Q: The target is a plasmid stabilisation system protein from Methanomicrobiales: MRYTLIYSKRAQRKLKRLPEEAAARIVRALELLAEEEYPHLQVKRLTNLPLFSLRVGTHRVILAFEHRQLVIMAVALDHRKNAYDNL

The starting nanobody, numbered sequentially along its chain, is: DVQLVESGGGLVQAGGSLRLSCAASGFTISEYFMYWGRQAPGKGREWVSGISDEDGFTAYAKSVKGRFTISRDNAKNTLYLQMNNLKPEDTALYYCARLDLDDFLKEYWGQGTQVTVSS

Co-folded model of the target and the binder:
Amino acid sequence: MRYTLIYSKRAQRKLKRLPEEAAARIVRALELLAEEEYPHLQVKRLTNLPLFSLRVGTHRVILAFEHRQLVIMAVALDHRKNAYDNL
Amino acid sequence: DVQLVESGGGLVQAGGSLRLSCAASGFTISEYFMYWGRQAPGKGREWVSGISDEDGFTAYAKSVKGRFTISRDNAKNTLYLQMNNLKPEDTALYYCARLDLDDFLKEYWGQGTQVTVSS
């Protein structure tokens, strides 16, 4: 079964501001996740919230499952990456 | 300062309806993931329903899906929960919350409004 990827406006803006290579890696990882038979097994559920996270390189993606949709809520840097100014 | 003030709770008979309001100040609600949670006496907190920032994607806990509707009025900076077909099991302190998706470790909560559903 395939999921449809839906990107929030917040996620879209963040991806546009990332270096091209980082954004492409994140998009590719999400496309592969949407093709998985059991994508919920490939992500970590956030405690007491109906949200999930997927780590891609130095970033994490916050997402939700809604019916047959993977809704990409946000893309954030790992806490360690925030200590470096390497855009 | 971030403030969330819930209202609209009360005593209602099973099968009845209530609309909860959450007035927000110090921030614009459409810029954050907002949700309703509840806590029944002697129980842990339960996530009830959420609405995403700009896009307005909604989600519901299985126990309330089809009976509750989350919404917001951005002009009034207010979040709503329409609760229909209320059951005794819905009895709880209901609170609204803001979740910072860019810093998801940080949550802001209101003090809550009591909903009591008589059988």

A: Every structure and binding outcome here comes from prediction, not measurement.

Q: What do L101F and F104D do in the binder's CDR3?

A: Predicted binding improves, and both are kept. Leu101 touches the target's Ala74, while Phe101 also reaches Leu51, Ile62 and Met73. Asp104 forms a salt bridge with target Arg60, giving up the old ring's contacts with Leu46 and Ile62, and binder Leu105 now meets Arg60 and Ile62. Either fuller packing or charge pairing could be responsible.

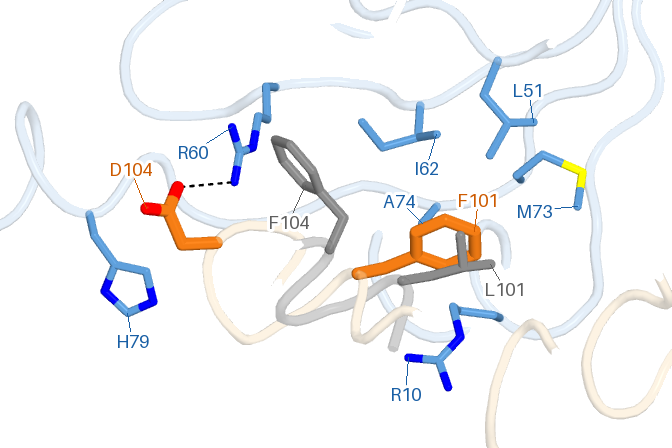
L101F and F104D, with old side chains gray, new ones orange and target residues, including Arg60, Ile62 and Met73, blue. The close-ups each come from a single predicted structure, whose polar contacts are dashed; the discussion ignores those that don't recur across predictions.

Q: And D104R with L105F?

A: This pair reduces predicted binding. Phe105 touches the same target residues as the leucine, but Arg104 loses the salt bridge to target Arg60. Placing like charges together is the likely cost.

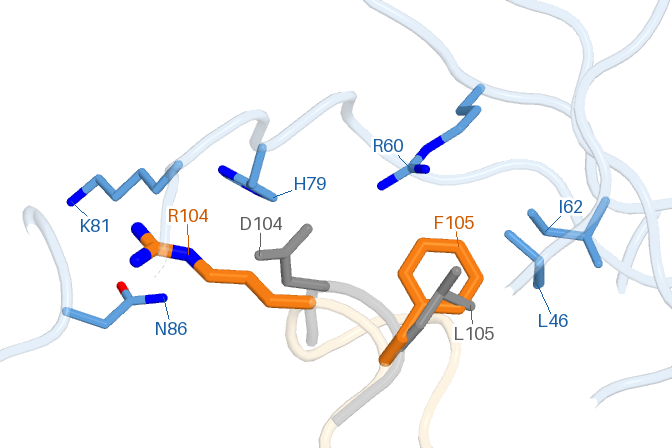
D104R and L105F beside target Leu46, Arg60, Ile62 and His79.

Q: What about L105V alone?

A: Predicted binding is reduced. Leucine spans the target's Leu46, Arg60 and Ile62, whereas the shorter valine reaches only Leu46. The binder's Asp104 also loses its salt bridge, so Leu105 may help position the loop.

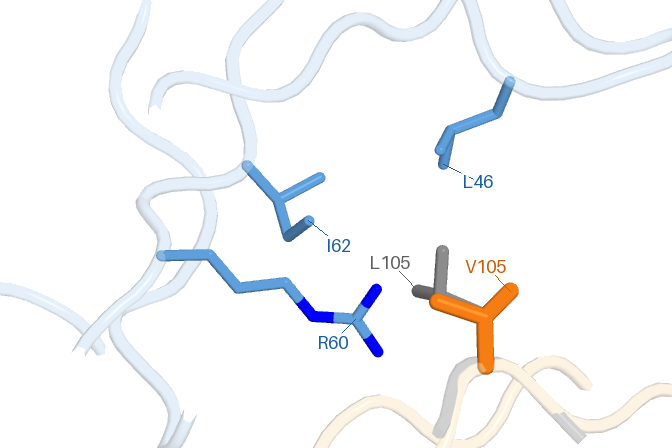
L105V with target Leu46, Arg60 and Ile62.

Q: How do S52D and F57S fare in CDR2?

A: They greatly reduce predicted binding. Beforehand, Ser52 grazes target Met73 and Phe57 rests on target Val71. The mutant cannot be placed reliably, so no new contacts explain it, though adding charge and removing a ring may both suit this nonpolar patch poorly.

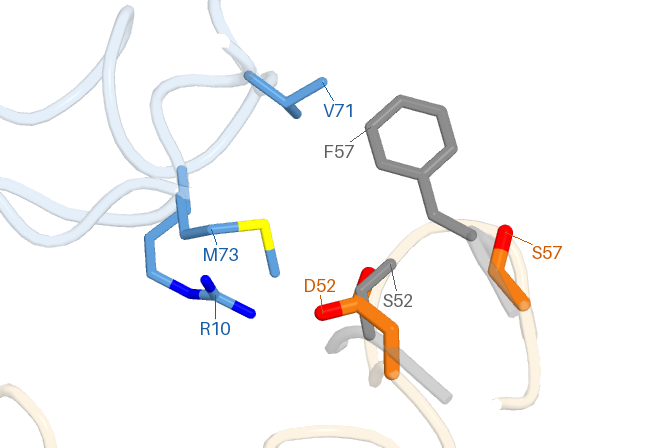
S52D and F57S near target Arg10, Val71 and Met73.

Q: What happens with S30N in CDR1 plus F101L?

A: Predicted binding is essentially unchanged, and neither is adopted. Position 30 has no lasting contact either way. Leu101 keeps the target's Met73 and Ala74 but loses Leu51 and Ile62. That this reversal is tolerated suggests F104D supplies much of the earlier gain.

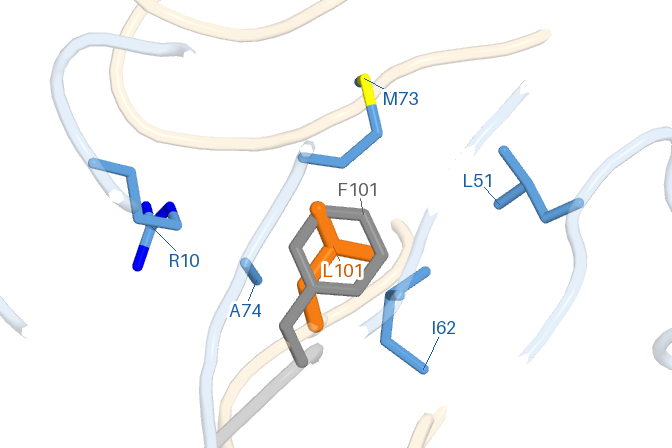
F101L among target Leu51, Ile62, Met73 and Ala74.

Q: And two tyrosines in CDR2, D53Y and D55Y?

A: The result is reduced predicted binding. Tyr53 hydrogen-bonds to the target's Ser8 and Met73 backbone, and Tyr55 lies against its Ile6 and Val71. These gains apparently cannot replace Asp53's salt bridge to target Arg10 and Asp55's hydrogen bond to the backbone of target Lys9.

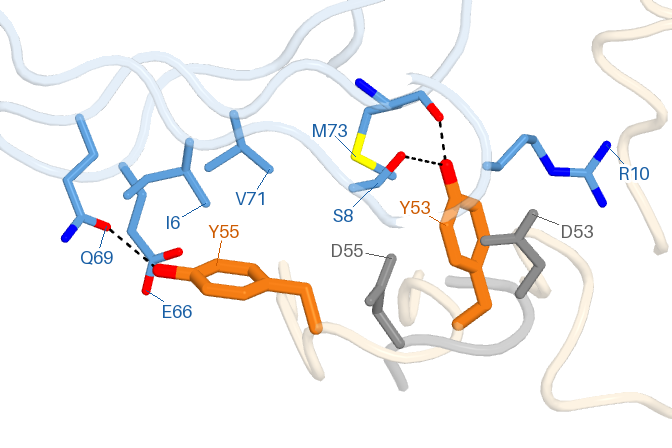
D53Y and D55Y with target Ile6, Ser8, Arg10, Val71 and Met73.

Q: What comes of A59H with F101Y?

A: Predicted binding improves, making this the best design so far. His59 reaches target Pro50, where alanine has no consistent contact. Tyr101 keeps the target's Ile62 and Ala74 and trades Leu51 and Met73 for Arg10. A ring with a polar tip may suit this border between nonpolar and charged surface, but either mutation could explain the gain.

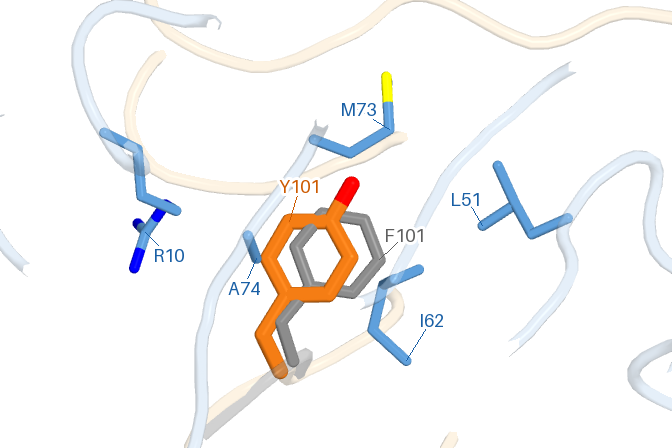
F101Y amid target Arg10, Leu51, Ile62, Met73 and Ala74.

Q: What does D102E do?

A: It leaves predicted binding about the same, so Asp102 stays. Both acids pair with target Arg10, suggesting that charge matters more here than length.

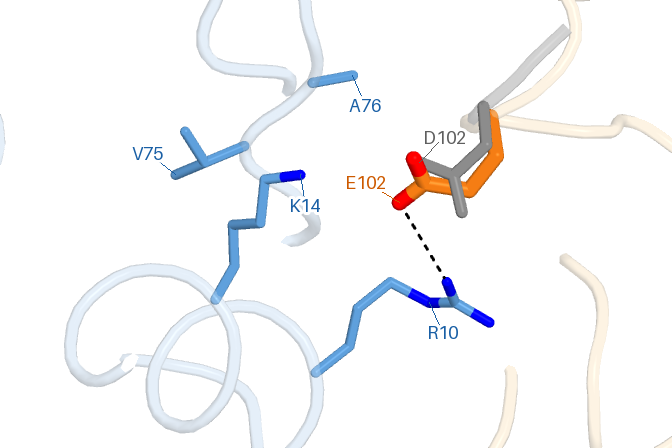
D102E near target Arg10, Val75 and Ala76.

Q: How about Y101R?

A: Predicted binding is sharply reduced. Tyrosine sits against the target's Arg10, Ile62 and Ala74, while the arginine mutant has no dependable modelled arrangement. A positive charge probably fits badly between Arg10 and nonpolar side chains.

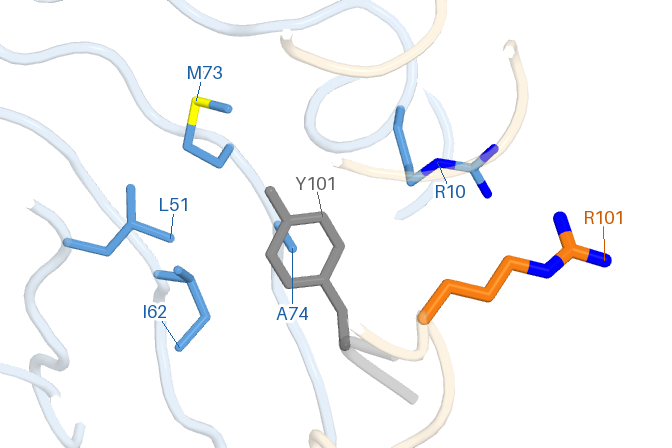
Y101R with target Arg10, Ile62 and Ala74.

Q: And F57Y together with Y101I?

A: Together they reduce predicted binding. Tyr57 adds a hydrogen bond to target Gln69, and Ile101 retains the tyrosine's partners, so the direct contacts offer little explanation. Losses elsewhere may matter, including binder Phe33 against target Leu51 and binder Leu105 against target Arg60.

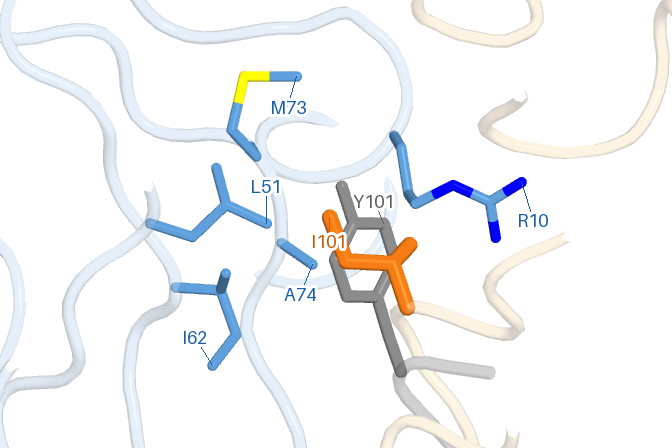
Y101I beside target Arg10, Ile62, Met73 and Ala74.

Q: What is the effect of D55T?

A: A large reduction in predicted binding. Threonine still touches target Ser8 but loses Lys9, including the backbone hydrogen bond. The bridge from binder Asp53 to target Arg10 also goes, so Asp55 seems to anchor this part of CDR2.

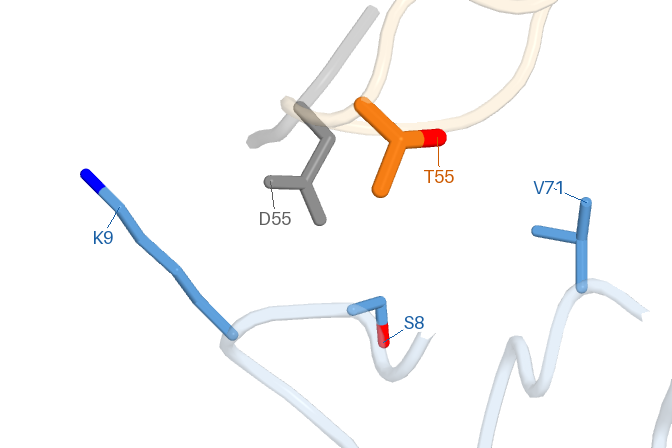
D55T next to target Ser8, Lys9 and Val71.

Q: What about Y101V with D102N?

A: Predicted binding is much reduced. Of the tyrosine's target partners, valine keeps only Ala74, and neutral Asn102 cannot form the salt bridge to target Arg10. Lost packing and lost charge may both contribute.

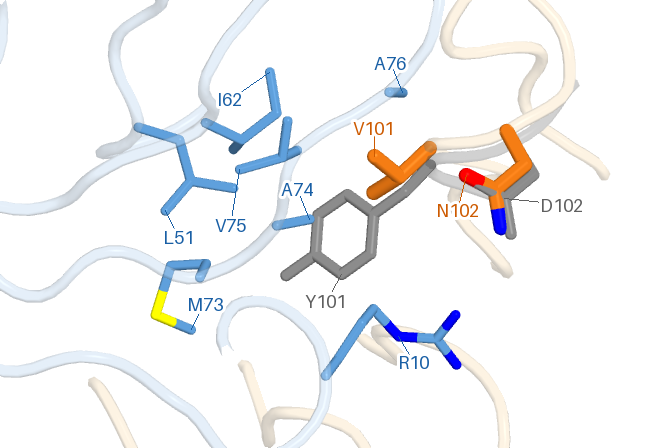
Y101V and D102N with target Arg10, Ile62, Ala74 and Val75.

Q: How does the mutant with H59A and Y101R compare?

A: Its predicted binding is far below that of the best design so far. No trustworthy complex emerges to show what replaces the contacts of His59 with target Pro50 or Tyr101 with its patch. Y101R alone does similar damage, so H59A's share is unclear.

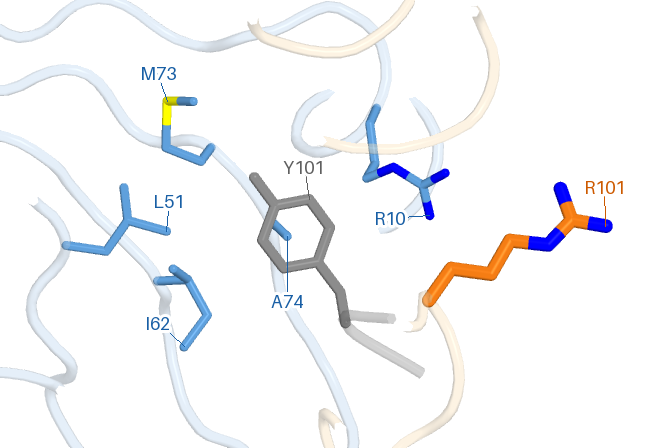
Y101R laid onto the earlier design's pose, with target Arg10, Ile62 and Ala74.

Q: And S52V with E54W?

A: These strongly reduce predicted binding. Val52 makes firmer contact with target Met73, and Trp54 finds the target's Ile6, Ser8 and Val71. However, Glu54's salt bridge to target Arg13 disappears, as does binder Asp55's hydrogen bond to target Lys9. Again, added packing seems a poor exchange for CDR2's polar links.

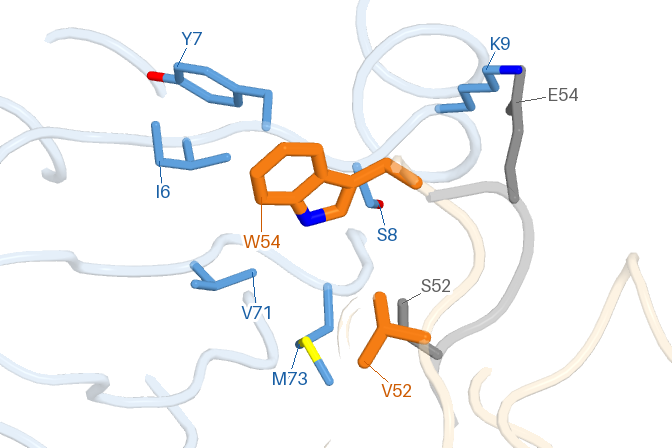
S52V and E54W, with the old binder laid onto the new pose, near target Ile6, Ser8, Lys9 and Met73.

Q: What do D104R and E107W give?

A: Greatly reduced predicted binding. Asp104 pairs with target Arg60 and Glu107 only brushes target Leu49, but the mutant's placement is too uncertain to read. Removing two acids and adding a base plausibly works against this positively charged surface.

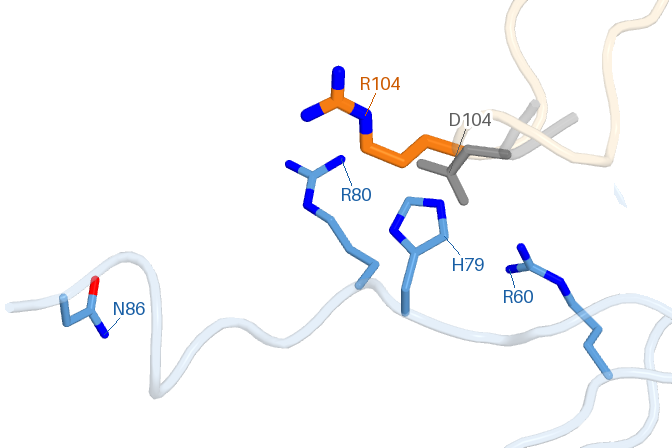
D104R near target Arg60, His79 and Arg80.

Q: How about Y101K plus D104F?

A: Predicted binding is reduced by a wide margin. Lys101 touches only target Arg10, while Phe104 takes up the target's Leu51, Ile62 and Ala74. The salt bridge to target Arg60 is lost and binder Leu105 leaves Arg60 and Ile62, suggesting a less favorable loop arrangement.

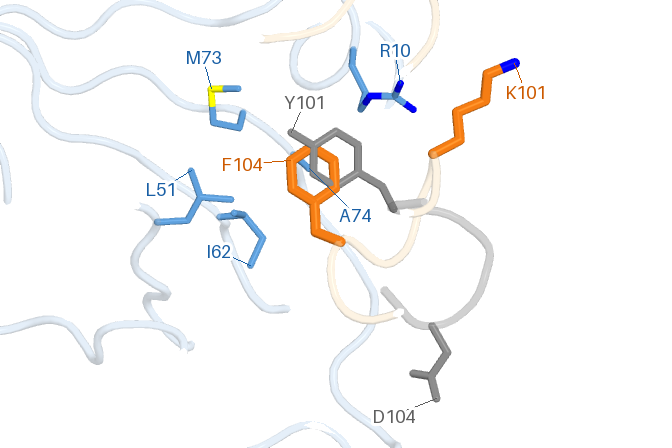
Y101K and D104F, with the old binder laid onto the new pose, beside target Arg10, Leu51, Ile62 and Ala74.

Q: What does F33Y do in CDR1?

A: It improves predicted binding and is kept. Both rings lie against the target's Leu51 and Met73, so the direct contacts do not explain the gain. Small shifts may contribute: binder Phe57 picks up target Glu66 and binder Tyr101 picks up Met73, although binder Trp47 loses target Asn48.

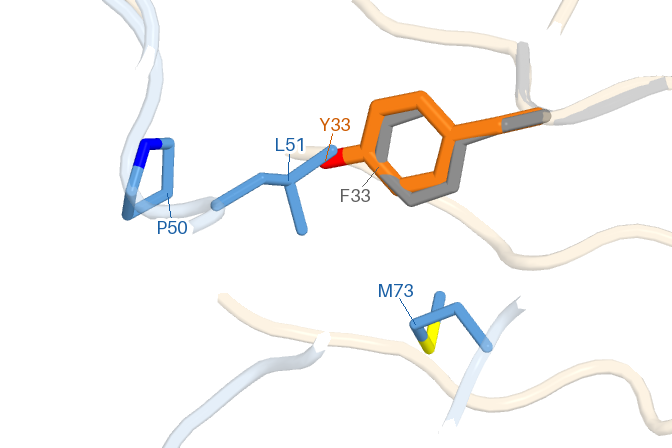
F33Y with target Pro50, Leu51 and Met73.

Q: Which design is best overall?

A: The one carrying F33Y, A59H, L101Y and F104D. Its predicted binding is greatly improved over the start, and its interface is modelled with confidence. Its sequence is: DVQLVESGGGLVQAGGSLRLSCAASGFTISEYYMYWGRQAPGKGREWVSGISDEDGFTHYAKSVKGRFTISRDNAKNTLYLQMNNLKPEDTALYYCARLDYDDDLKEYWGQGTQVTVSS

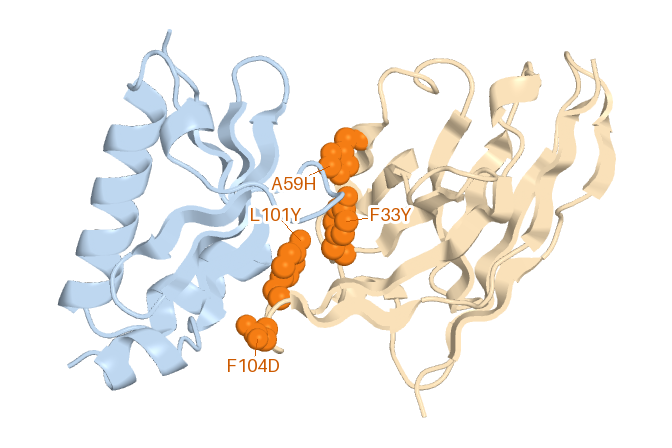
The whole final complex, with the target pale blue, the binder pale orange and side chains that differ from the start as orange spheres.

Q: What does this target want from a binder?

A: The predictions favor acidic residues around a nonpolar center. The binder's Asp53 and an aspartate or glutamate at 102 pair with target Arg10, Glu54 with target Arg13, and Asp104 with target Arg60, while Asp55 holds the backbone of target Lys9.

In the center, they favor tyrosine at binder position 33, over the target's Leu51 and Met73, and leucine rather than valine at 105. Binder Phe57 covers target Val71, while the binder's Tyr35, Trp47 and Leu99 meet target Leu49. Binder position 101 appears to suit a large, uncharged side chain, with tyrosine doing best, though its gain comes alongside His59.

The predictions argue against positive charge at 101 and probably 104, against threonine at 55, and against trading CDR2's acids for bulky aromatics, even when those make new contacts.